The target was a carrier domain-containing protein from Streptomyces.

Target sequence: MSMPVETTAEAVHELIRAELVDLGIPRETIAPDTKFDTMEIDSLDVADLMTTIKRQYGVDIRRAELADVTIGELVDRIVSSTSC

Starting nanobody, numbered sequentially along the chain: EVQLQESGGGLVQAGGSLRLSCAASGSIPSNSIMGWYRQAPGKQREVVAVIYSRGNALYVDSVKGRFTISRDNAKNTVYLQMNSLKPEDTAVYYCNVQLGRRGENQEWGKGTLVTVSS

Backbone model:
């Protein structure tokens, strides 16, 4: 009885937050208005995050698409792009 | 081995300002993440602000607009400028550096007490 990954904005946000916390970003500083570029994540870790998103939701996000984007905007893009 | 030494704590009246400093001894990687955390009596330690190697900073909502974190990479020193202080800001303030990825290899200072009187 395995369900597909939930694609609500809340679920996507929590997946991204959990990945960022695993990278050492303090949980309480991760908000929808937080700019992705502020966190200075190295390129290998960004690639790993993008791979996780592709695996979970089937959404390809290029690194250039992360420029000047907030966490909330990223979540919205993923939700809008999923086949659900 | 990296050792962290905080300074600048003390007693200040509400509405006042204080500047904390934290000097790191030893070798710090250029991609280190430095930060300030605080622990009030009876509460868990909480993040106040972090600053990344290029100078980008993140803050917890309760201090946005009042506190400014900065770093001087030549001195391996991180600062916290605290303005418009409130009694709620009373806590022991700890300096932190993350030397590795994924939150590993963190070093902590011993803390400096900040007391804000009404």
């Amino acid at each position: 009885m395995s369900m597909p990954v939930e694609t609500t904005a809340e679920a996507v946000h929590e997946l991204i937050r959990a990945e960022l916390v695993d990278l050492g970003i303090p949980r309480e500083t991760i908000a929808p208005d937080t700019k992705f570029d502020t966190m200075e994540i190295d390129s290998l870790d960004v690639a790993d995050l993008m791979t996780t998103i592709k695996r979970q939701y089937g959404v390809d996000i290029r690194r250039a698409e992360l420029a000047d984007v907030t966490i909330g905007e990223l979540v919205d893009r993923i939700v809008s792009s999923t086949s659900c | 081995e990296v050792q962290l030494q905080e300074s600048g704590g003390g007693l200040v009246q509400a509405g006042g300002s204080l500047r904390l400093s934290c000097a790191a001894s030893g070798s710090i990687p250029s991609n280190s993440i430095m930060g300030w955390y605080r622990q009030a009596p009876g509460k868990q330690r909480e993040v106040v602000a972090v600053i990344y190697s290029r100078g980008n900073a993140l803050y917890v909502d309760s201090v946005k607009g009042r506190f400014t974190i900065s770093r001087d990479n030549a001195k391996n020193t991180v600062y916290l400028q605290m303005n418009s202080l409130k009694p709620e800001d009373t806590a022991v303030y700890y300096c932190n550096v993350q030397l590795g990825r994924r939150g590993e290899n963190q070093e902590w200072g011993k803390g400096t007490l900040v007391t804000v009187s009404s």

All structures and outcomes here came from computational prediction, and none was confirmed by experiment.

The first mutant combined Ser53Ala in CDR2 with Arg101Lys in CDR3. Ser53 had hydrogen-bonded to the target's Glu40 through side chain and backbone, and Arg101 had formed salt bridges with the target's Asp42 and Asp45. The way I saw it, the pair was a predicted gain for binding, and it became the baseline. Ala53 kept the backbone bond and Lys101 the bridges, so the serine hydroxyl looked dispensable. Elsewhere, the binder's Lys64 reached the target's Asp33, while its Gln98 let go of the target's Gly24.

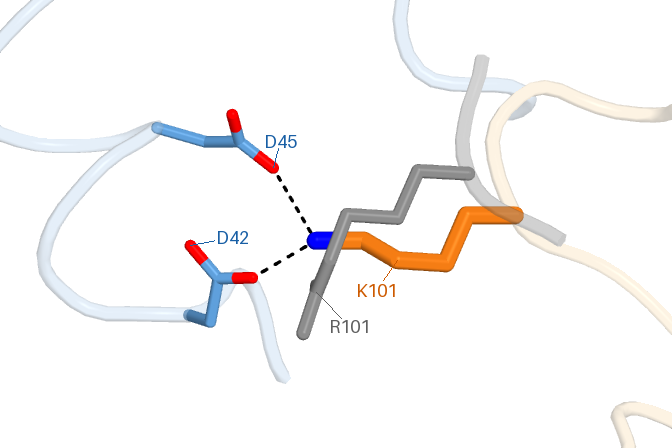
Arg101Lys beside the target's Asp42 and Asp45, with the old side chain gray, the new one orange and target residues blue. Throughout, dashed lines are the polar contacts of just the one model drawn; the text counts only contacts that most of the models share.

Next came Arg54Tyr, Gln98Met and Arg102Tyr. On the target, Arg54 had gripped Glu40, Gln98 had grazed Gly24, and Arg102 had rested on Leu23 while pairing with Asp45. Per the calculations, these changes appeared to compromise binding. Both tyrosines kept their partners and Met98 made only glancing contact, but the Asp45 salt bridge became a hydrogen bond. Shedding positive charge probably suited this acidic surface poorly.

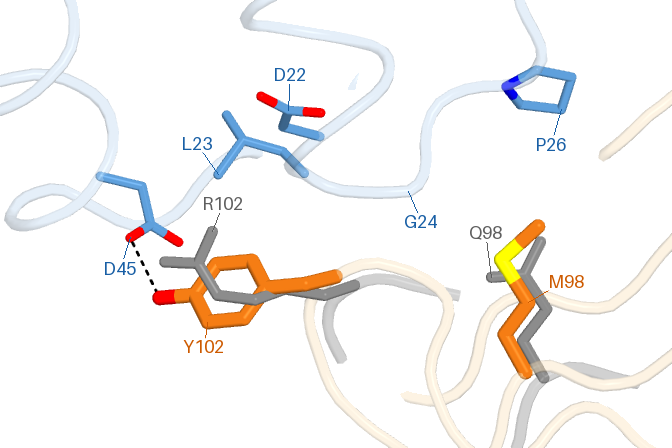
Arg102Tyr and Gln98Met with the target's Asp22, Leu23, Gly24, Pro26 and Asp45.

Arg54Asn and Ala57Tyr altered the arginine lying against the target's Glu40 and an alanine skimming its Thr38. The computed result was weaker binding. Asn54 still hydrogen-bonded to Glu40, but the backbone bonds from binder positions 53 and 54 disappeared, and Tyr57 added little. I suspected the loop had shifted.

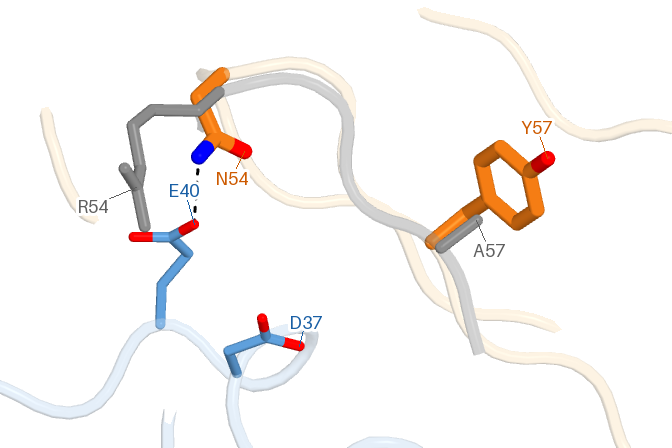
Arg54Asn and Ala57Tyr near the target's Asp37 and Glu40.

Leu58Val and Tyr59Phe changed a leucine spanning the target's Thr29 and Thr38 and a tyrosine just brushing Thr29. This mutant was predicted to bind worse. Val58 retained only Thr29, presumably for lack of reach, and Phe59 had no stable partner.

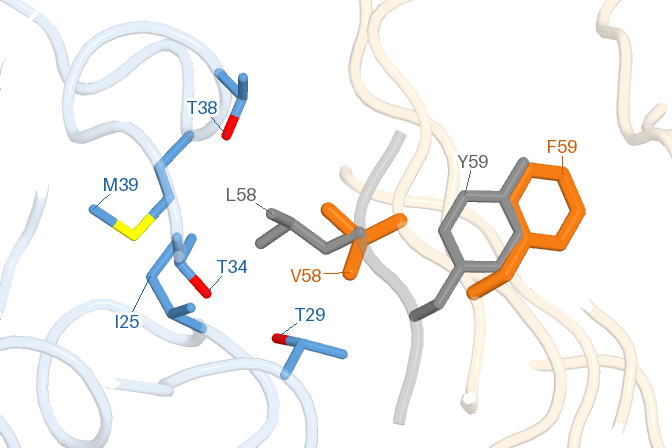
Leu58Val and Tyr59Phe with the target's Ile25, Thr29, Thr34, Thr38 and Met39.

Gly55Tyr, Ala57Ile and Gly103His enlarged small residues at the fringe, which had lightly touched the target's Glu40, Thr38 and the Leu23–Gly24 stretch, respectively. With these swapped in, the nanobody ended up a far weaker binder in the model. It could not be placed reliably, so no contacts explained the loss. Glycine permits turns that other residues strain to make, which may have mattered.

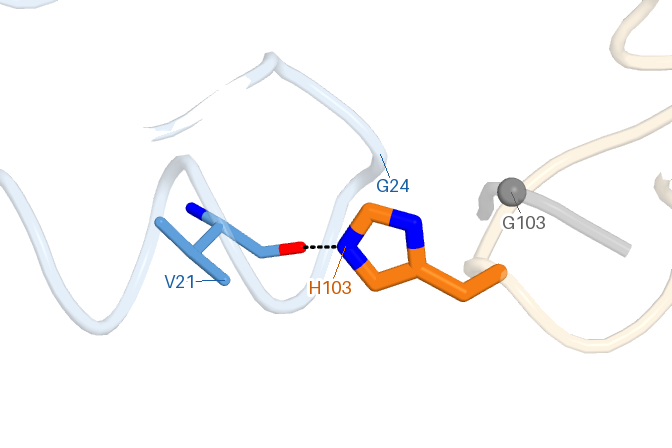
Gly103His near the target's Val21 and Gly24.

The next mutant carried Tyr52Phe, Arg54Lys and Leu99Met. Tyr52 had nestled against the target's Ile25, Met39 and Glu40, Arg54 had held Glu40, and Leu99 in CDR3 had no regular partner. Where these changes were made, predicted affinity climbed sharply, giving a new baseline. The new residues largely repeated the old contacts, and the binder's Gln98 regained its bond to the target's Gly24 backbone. Removing a hydroxyl beside greasy side chains could have lowered the cost of burial, but no change was isolated.

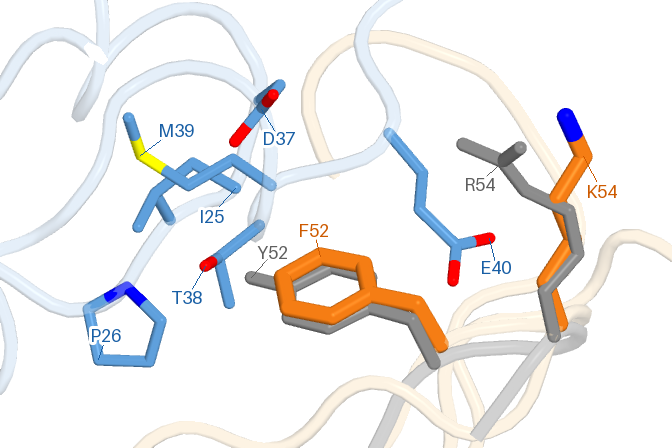
Tyr52Phe and Arg54Lys with the target's Ile25, Pro26, Thr38, Met39 and Glu40.

Val50Tyr, Phe52Met and Lys54Tyr followed. On the target, Val50 had sat on Pro26, Phe52 on Ile25, Met39 and Glu40, and Lys54 on Glu40. To my eye, the set was a large predicted loss for binding. No trustworthy arrangement emerged. Crowding at Pro26 and removal of the phenylalanine ring were both plausible causes.

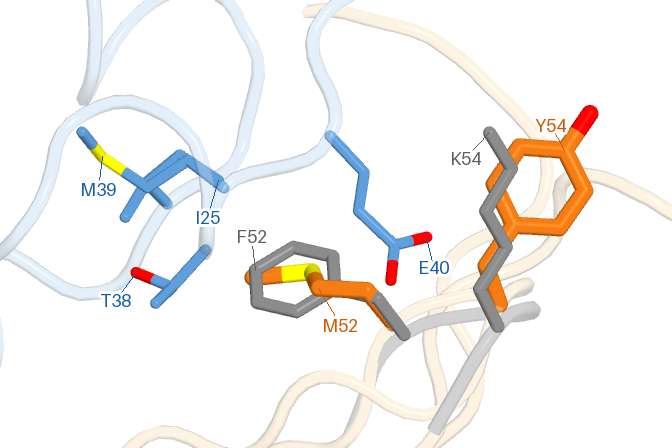
Phe52Met and Lys54Tyr with the target's Ile25, Thr38, Met39 and Glu40.

Phe52Leu and Lys101Leu replaced the ring on the target's Ile25 and Met39 and the lysine bridging its Asp42 and Asp45. Per the model, the pair appeared to weaken binding. Leu52 touched the same residues, perhaps less snugly than a flat ring, while Leu101 made no lasting contact. This mutant alone could not apportion the loss.

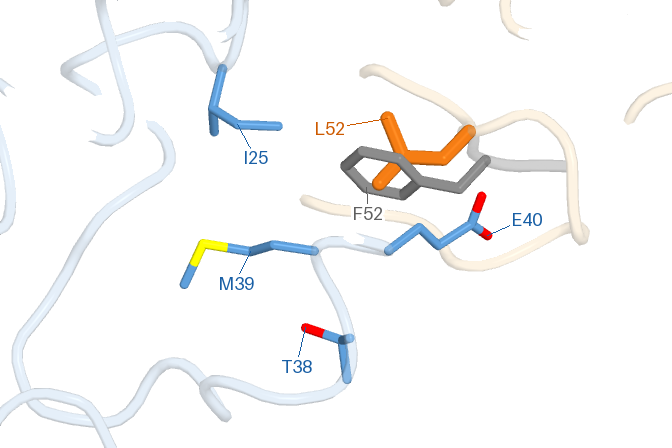
Phe52Leu against the target's Ile25, Thr38, Met39 and Glu40.

Asn56Ala and Ala57Val came next in CDR2. Asn56 had leaned on the target's Thr38 and bonded to its Glu40 through side chain and backbone, while Ala57 had only grazed Thr38. Binding was computed to be much weaker. Ala56 preserved the packing and backbone bond, and Val57 drifted out of contact. The missing amide, a good donor to a carboxylate, was the likely reason, though valine may also have disturbed the loop.

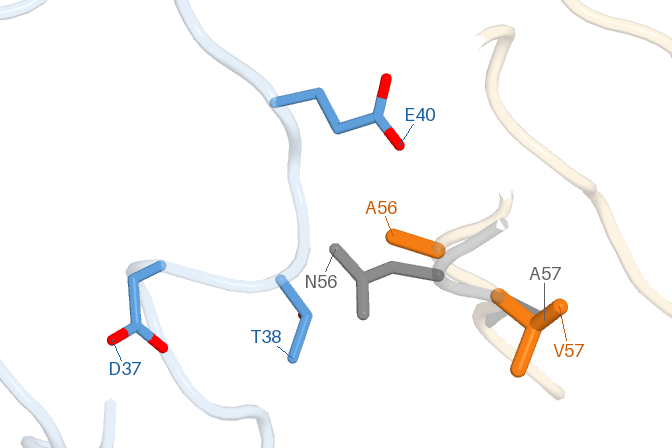
Asn56Ala and Ala57Val near the target's Asp37, Thr38 and Glu40.

Gly55Arg and Leu58Asp put charges in place of the glycine near the target's Glu40 and the leucine on its Thr29 and Thr38. The mutant was expected to bind far worse. Its position was uncertain, but burying a carboxylate against an already acidic protein was probably costly.

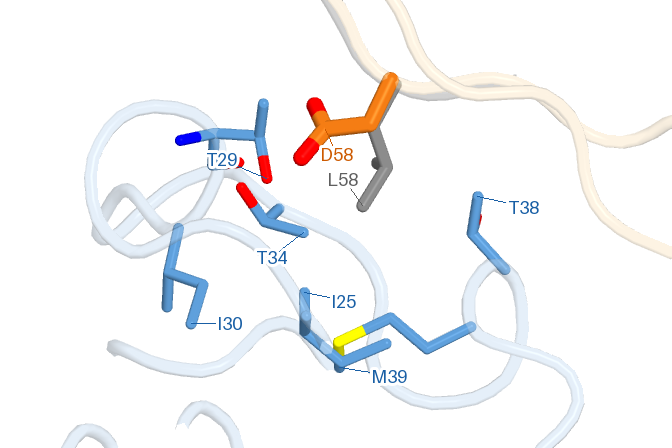
Leu58Asp laid onto the baseline's pose, with the target's Ile25, Thr29, Ile30, Thr34, Thr38 and Met39.

Phe52Ile, Gln98Arg and Arg102Gln affected both loops. On the target, Phe52 had covered Ile25 and Met39, Gln98 had bonded to Gly24, and Arg102 had lain along Asp22 and Leu23 while bridging Asp45. Swapping them in left a much weaker predicted binder. Ile52 missed Ile25, Arg98 lost the hydrogen bond, and Gln102 held only Asp22. The damage seemed to be spread across the interface.

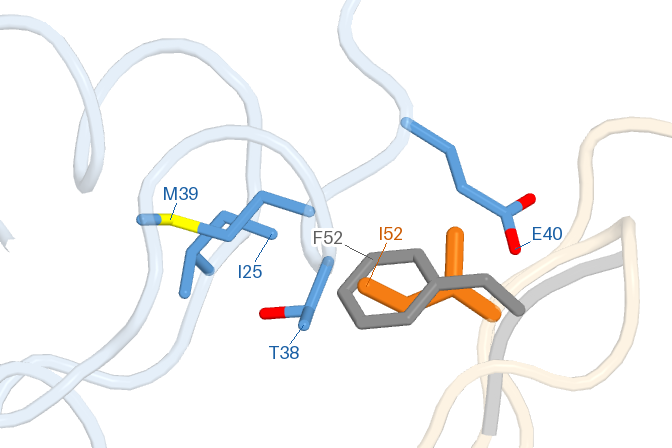
Phe52Ile with the target's Ile25, Thr38, Met39 and Glu40.

Another mutant joined Phe52Leu, Lys54Tyr and Arg102Leu, at residues that had engaged the target's Ile25–Met39 patch, Glu40 and Asp45, respectively. With these changes, modelled affinity fell steeply. Leu52 and Tyr54 kept their partners, but Leu102 hardly reached Asp22 and lost both Leu23 and Asp45. Lost positive charge may have compounded a poorer fit at position 52.

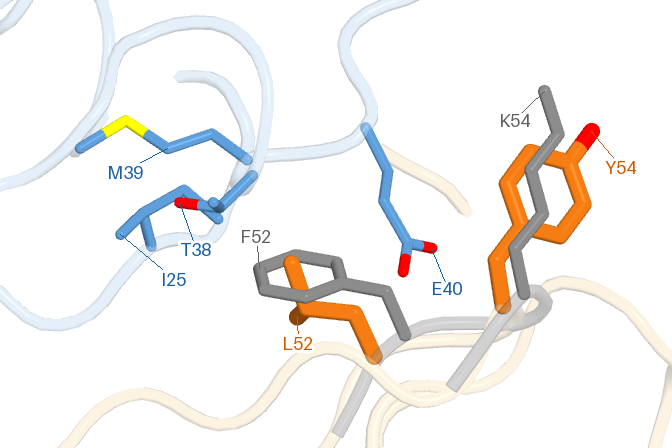
Phe52Leu and Lys54Tyr with the target's Ile25, Thr38, Met39 and Glu40.

Phe52Asn, Ala53Ser and Arg102Asn replaced the ring on the target's Ile25 and Met39, the alanine backbone-bonded to its Glu40, and the arginine paired with its Asp45. As I read it, this was a heavy predicted loss. The model found no dependable placement. Serine had been accommodated in the starting design, so I suspected the asparagines, too polar for one site and too short for the other.

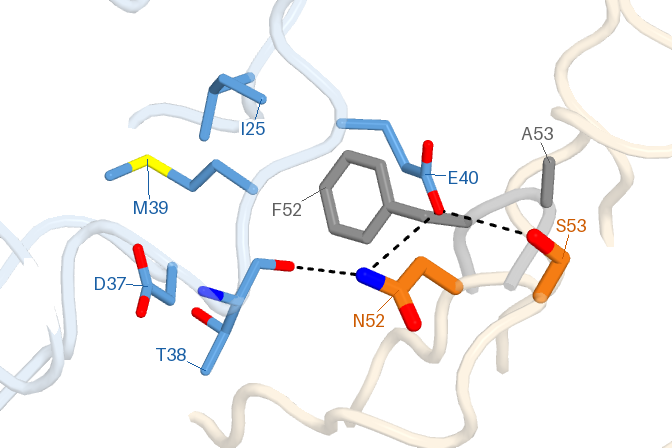
Phe52Asn and Ala53Ser with the target's Ile25, Asp37, Thr38, Met39 and Glu40.

Val50Asp, Tyr59Leu and Arg102Val changed residues that had met the target at Pro26, faintly at Thr29, and at Asp22, Leu23 and Asp45, respectively. Per the prediction, they appeared to compromise binding severely. The complex was too uncertain to read, although a charge against proline and a lost salt bridge were reasonable suspects.

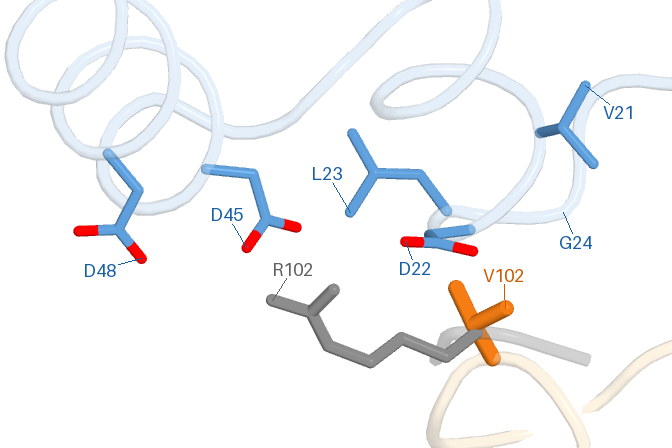
Arg102Val laid onto the baseline's pose, near the target's Asp22, Leu23, Gly24, Asp45 and Asp48.

Val50Lys, Leu58Ile and Arg102Met altered the binder's contacts with the target's Pro26, its Thr29 and Thr38, and its Asp45. The computation gave far weaker binding. Again no reliable structure resulted. Even a positive charge seemed ill suited to the nonpolar Pro26 contact, and methionine could not replace arginine's ion pair.

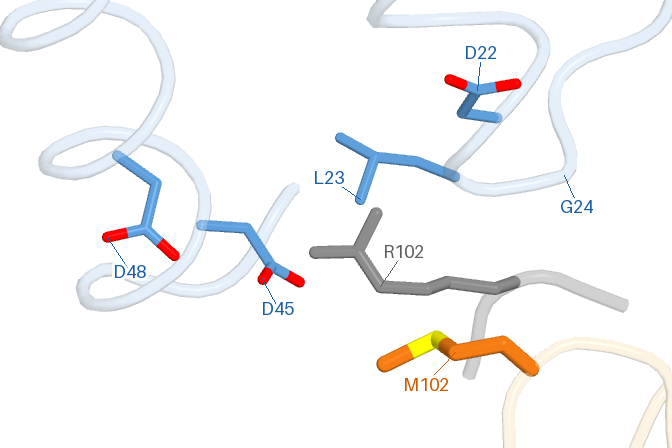
Arg102Met laid onto the baseline's pose, near the target's Asp22, Leu23, Gly24, Asp45 and Asp48.

Lys54Pro, Leu58Phe and Gly103Ala were then combined. On the target, Lys54 had made a backbone bond to Glu40, Leu58 had spanned Thr29 and Thr38, and Gly103 had skimmed Leu23 and Gly24. This mutant was predicted to bind much worse. Pro54 and Ala103 lost contact, Phe58 kept only Thr29, and the binder's Phe52 slid off Glu40. Proline has no backbone NH to donate, which likely helped unseat CDR2.

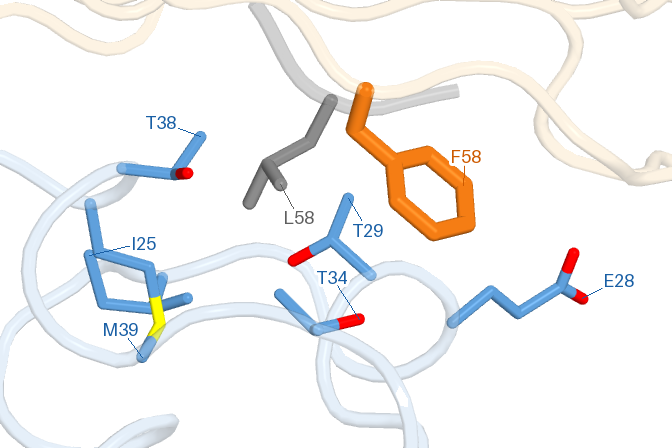
Leu58Phe with the target's Ile25, Glu28, Thr29, Thr34, Thr38 and Met39.

Lys54Arg and Lys101Leu changed the lysine on the target's Glu40 and the one bridging its Asp42 and Asp45. With both swapped in, the nanobody was predicted to bind much like the baseline, which was retained. Arg54 reproduced the Glu40 contacts, while Leu101 gave up the bridges. Unless the arginine compensated, those bridges were worth little, pointing to Phe52Leu as the trouble in the earlier Lys101Leu mutant.

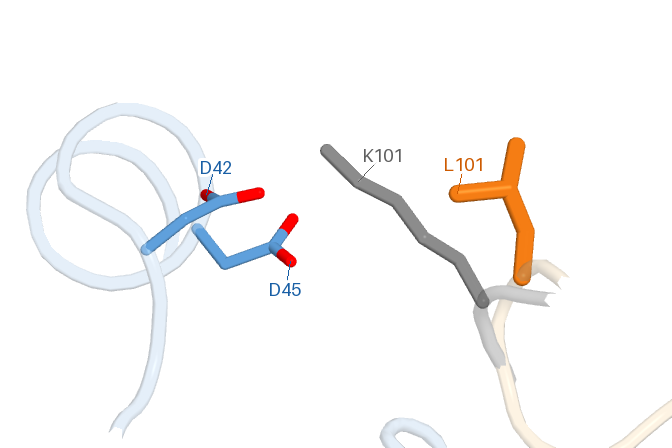
Lys101Leu near the target's Asp42 and Asp45.

The best design therefore carried Tyr52Phe, Ser53Ala, Arg54Lys, Leu99Met and Arg101Lys. It was predicted to bind far better than the start, with moderate confidence in its interface.

Final sequence: EVQLQESGGGLVQAGGSLRLSCAASGSIPSNSIMGWYRQAPGKQREVVAVIFAKGNALYVDSVKGRFTISRDNAKNTVYLQMNSLKPEDTAVYYCNVQMGKRGENQEWGKGTLVTVSS

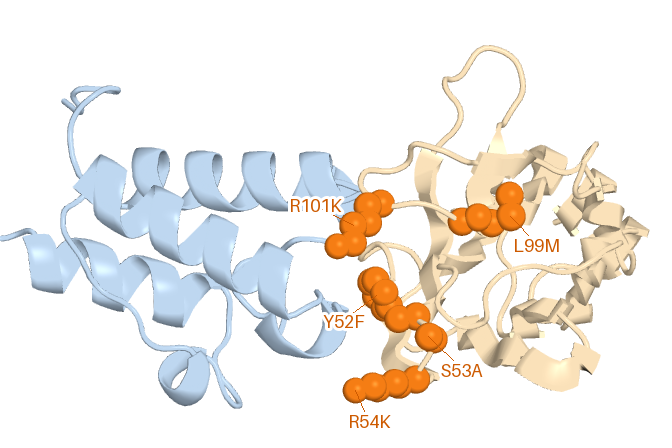
The final complex, with the target pale blue, the binder pale orange and the side chains that differ from the start as orange spheres.

The predictions favored a binder that covered the target's Ile25, Pro26, Thr29, Thr38 and Met39 with well-fitted nonpolar side chains: phenylalanine at 52, leucine at 58, and valines at 50 and framework position 47. Around the target's Glu40, they favored backbone bonds from binder positions 53, 54 and 56, with lysine or arginine at 54 and asparagine at 56. In CDR3, they favored Gln98 on the target's Gly24 and Arg102 reaching across its Leu23 to Asp45, whereas the charge at 101 seemed optional. Since changes came in groups, these preferences remained inferences. The computed results argued against charge or bulk at 50, aspartate at 58, proline at 54, neutral residues at 102, and enlarging Gly55, Ala57 or Gly103.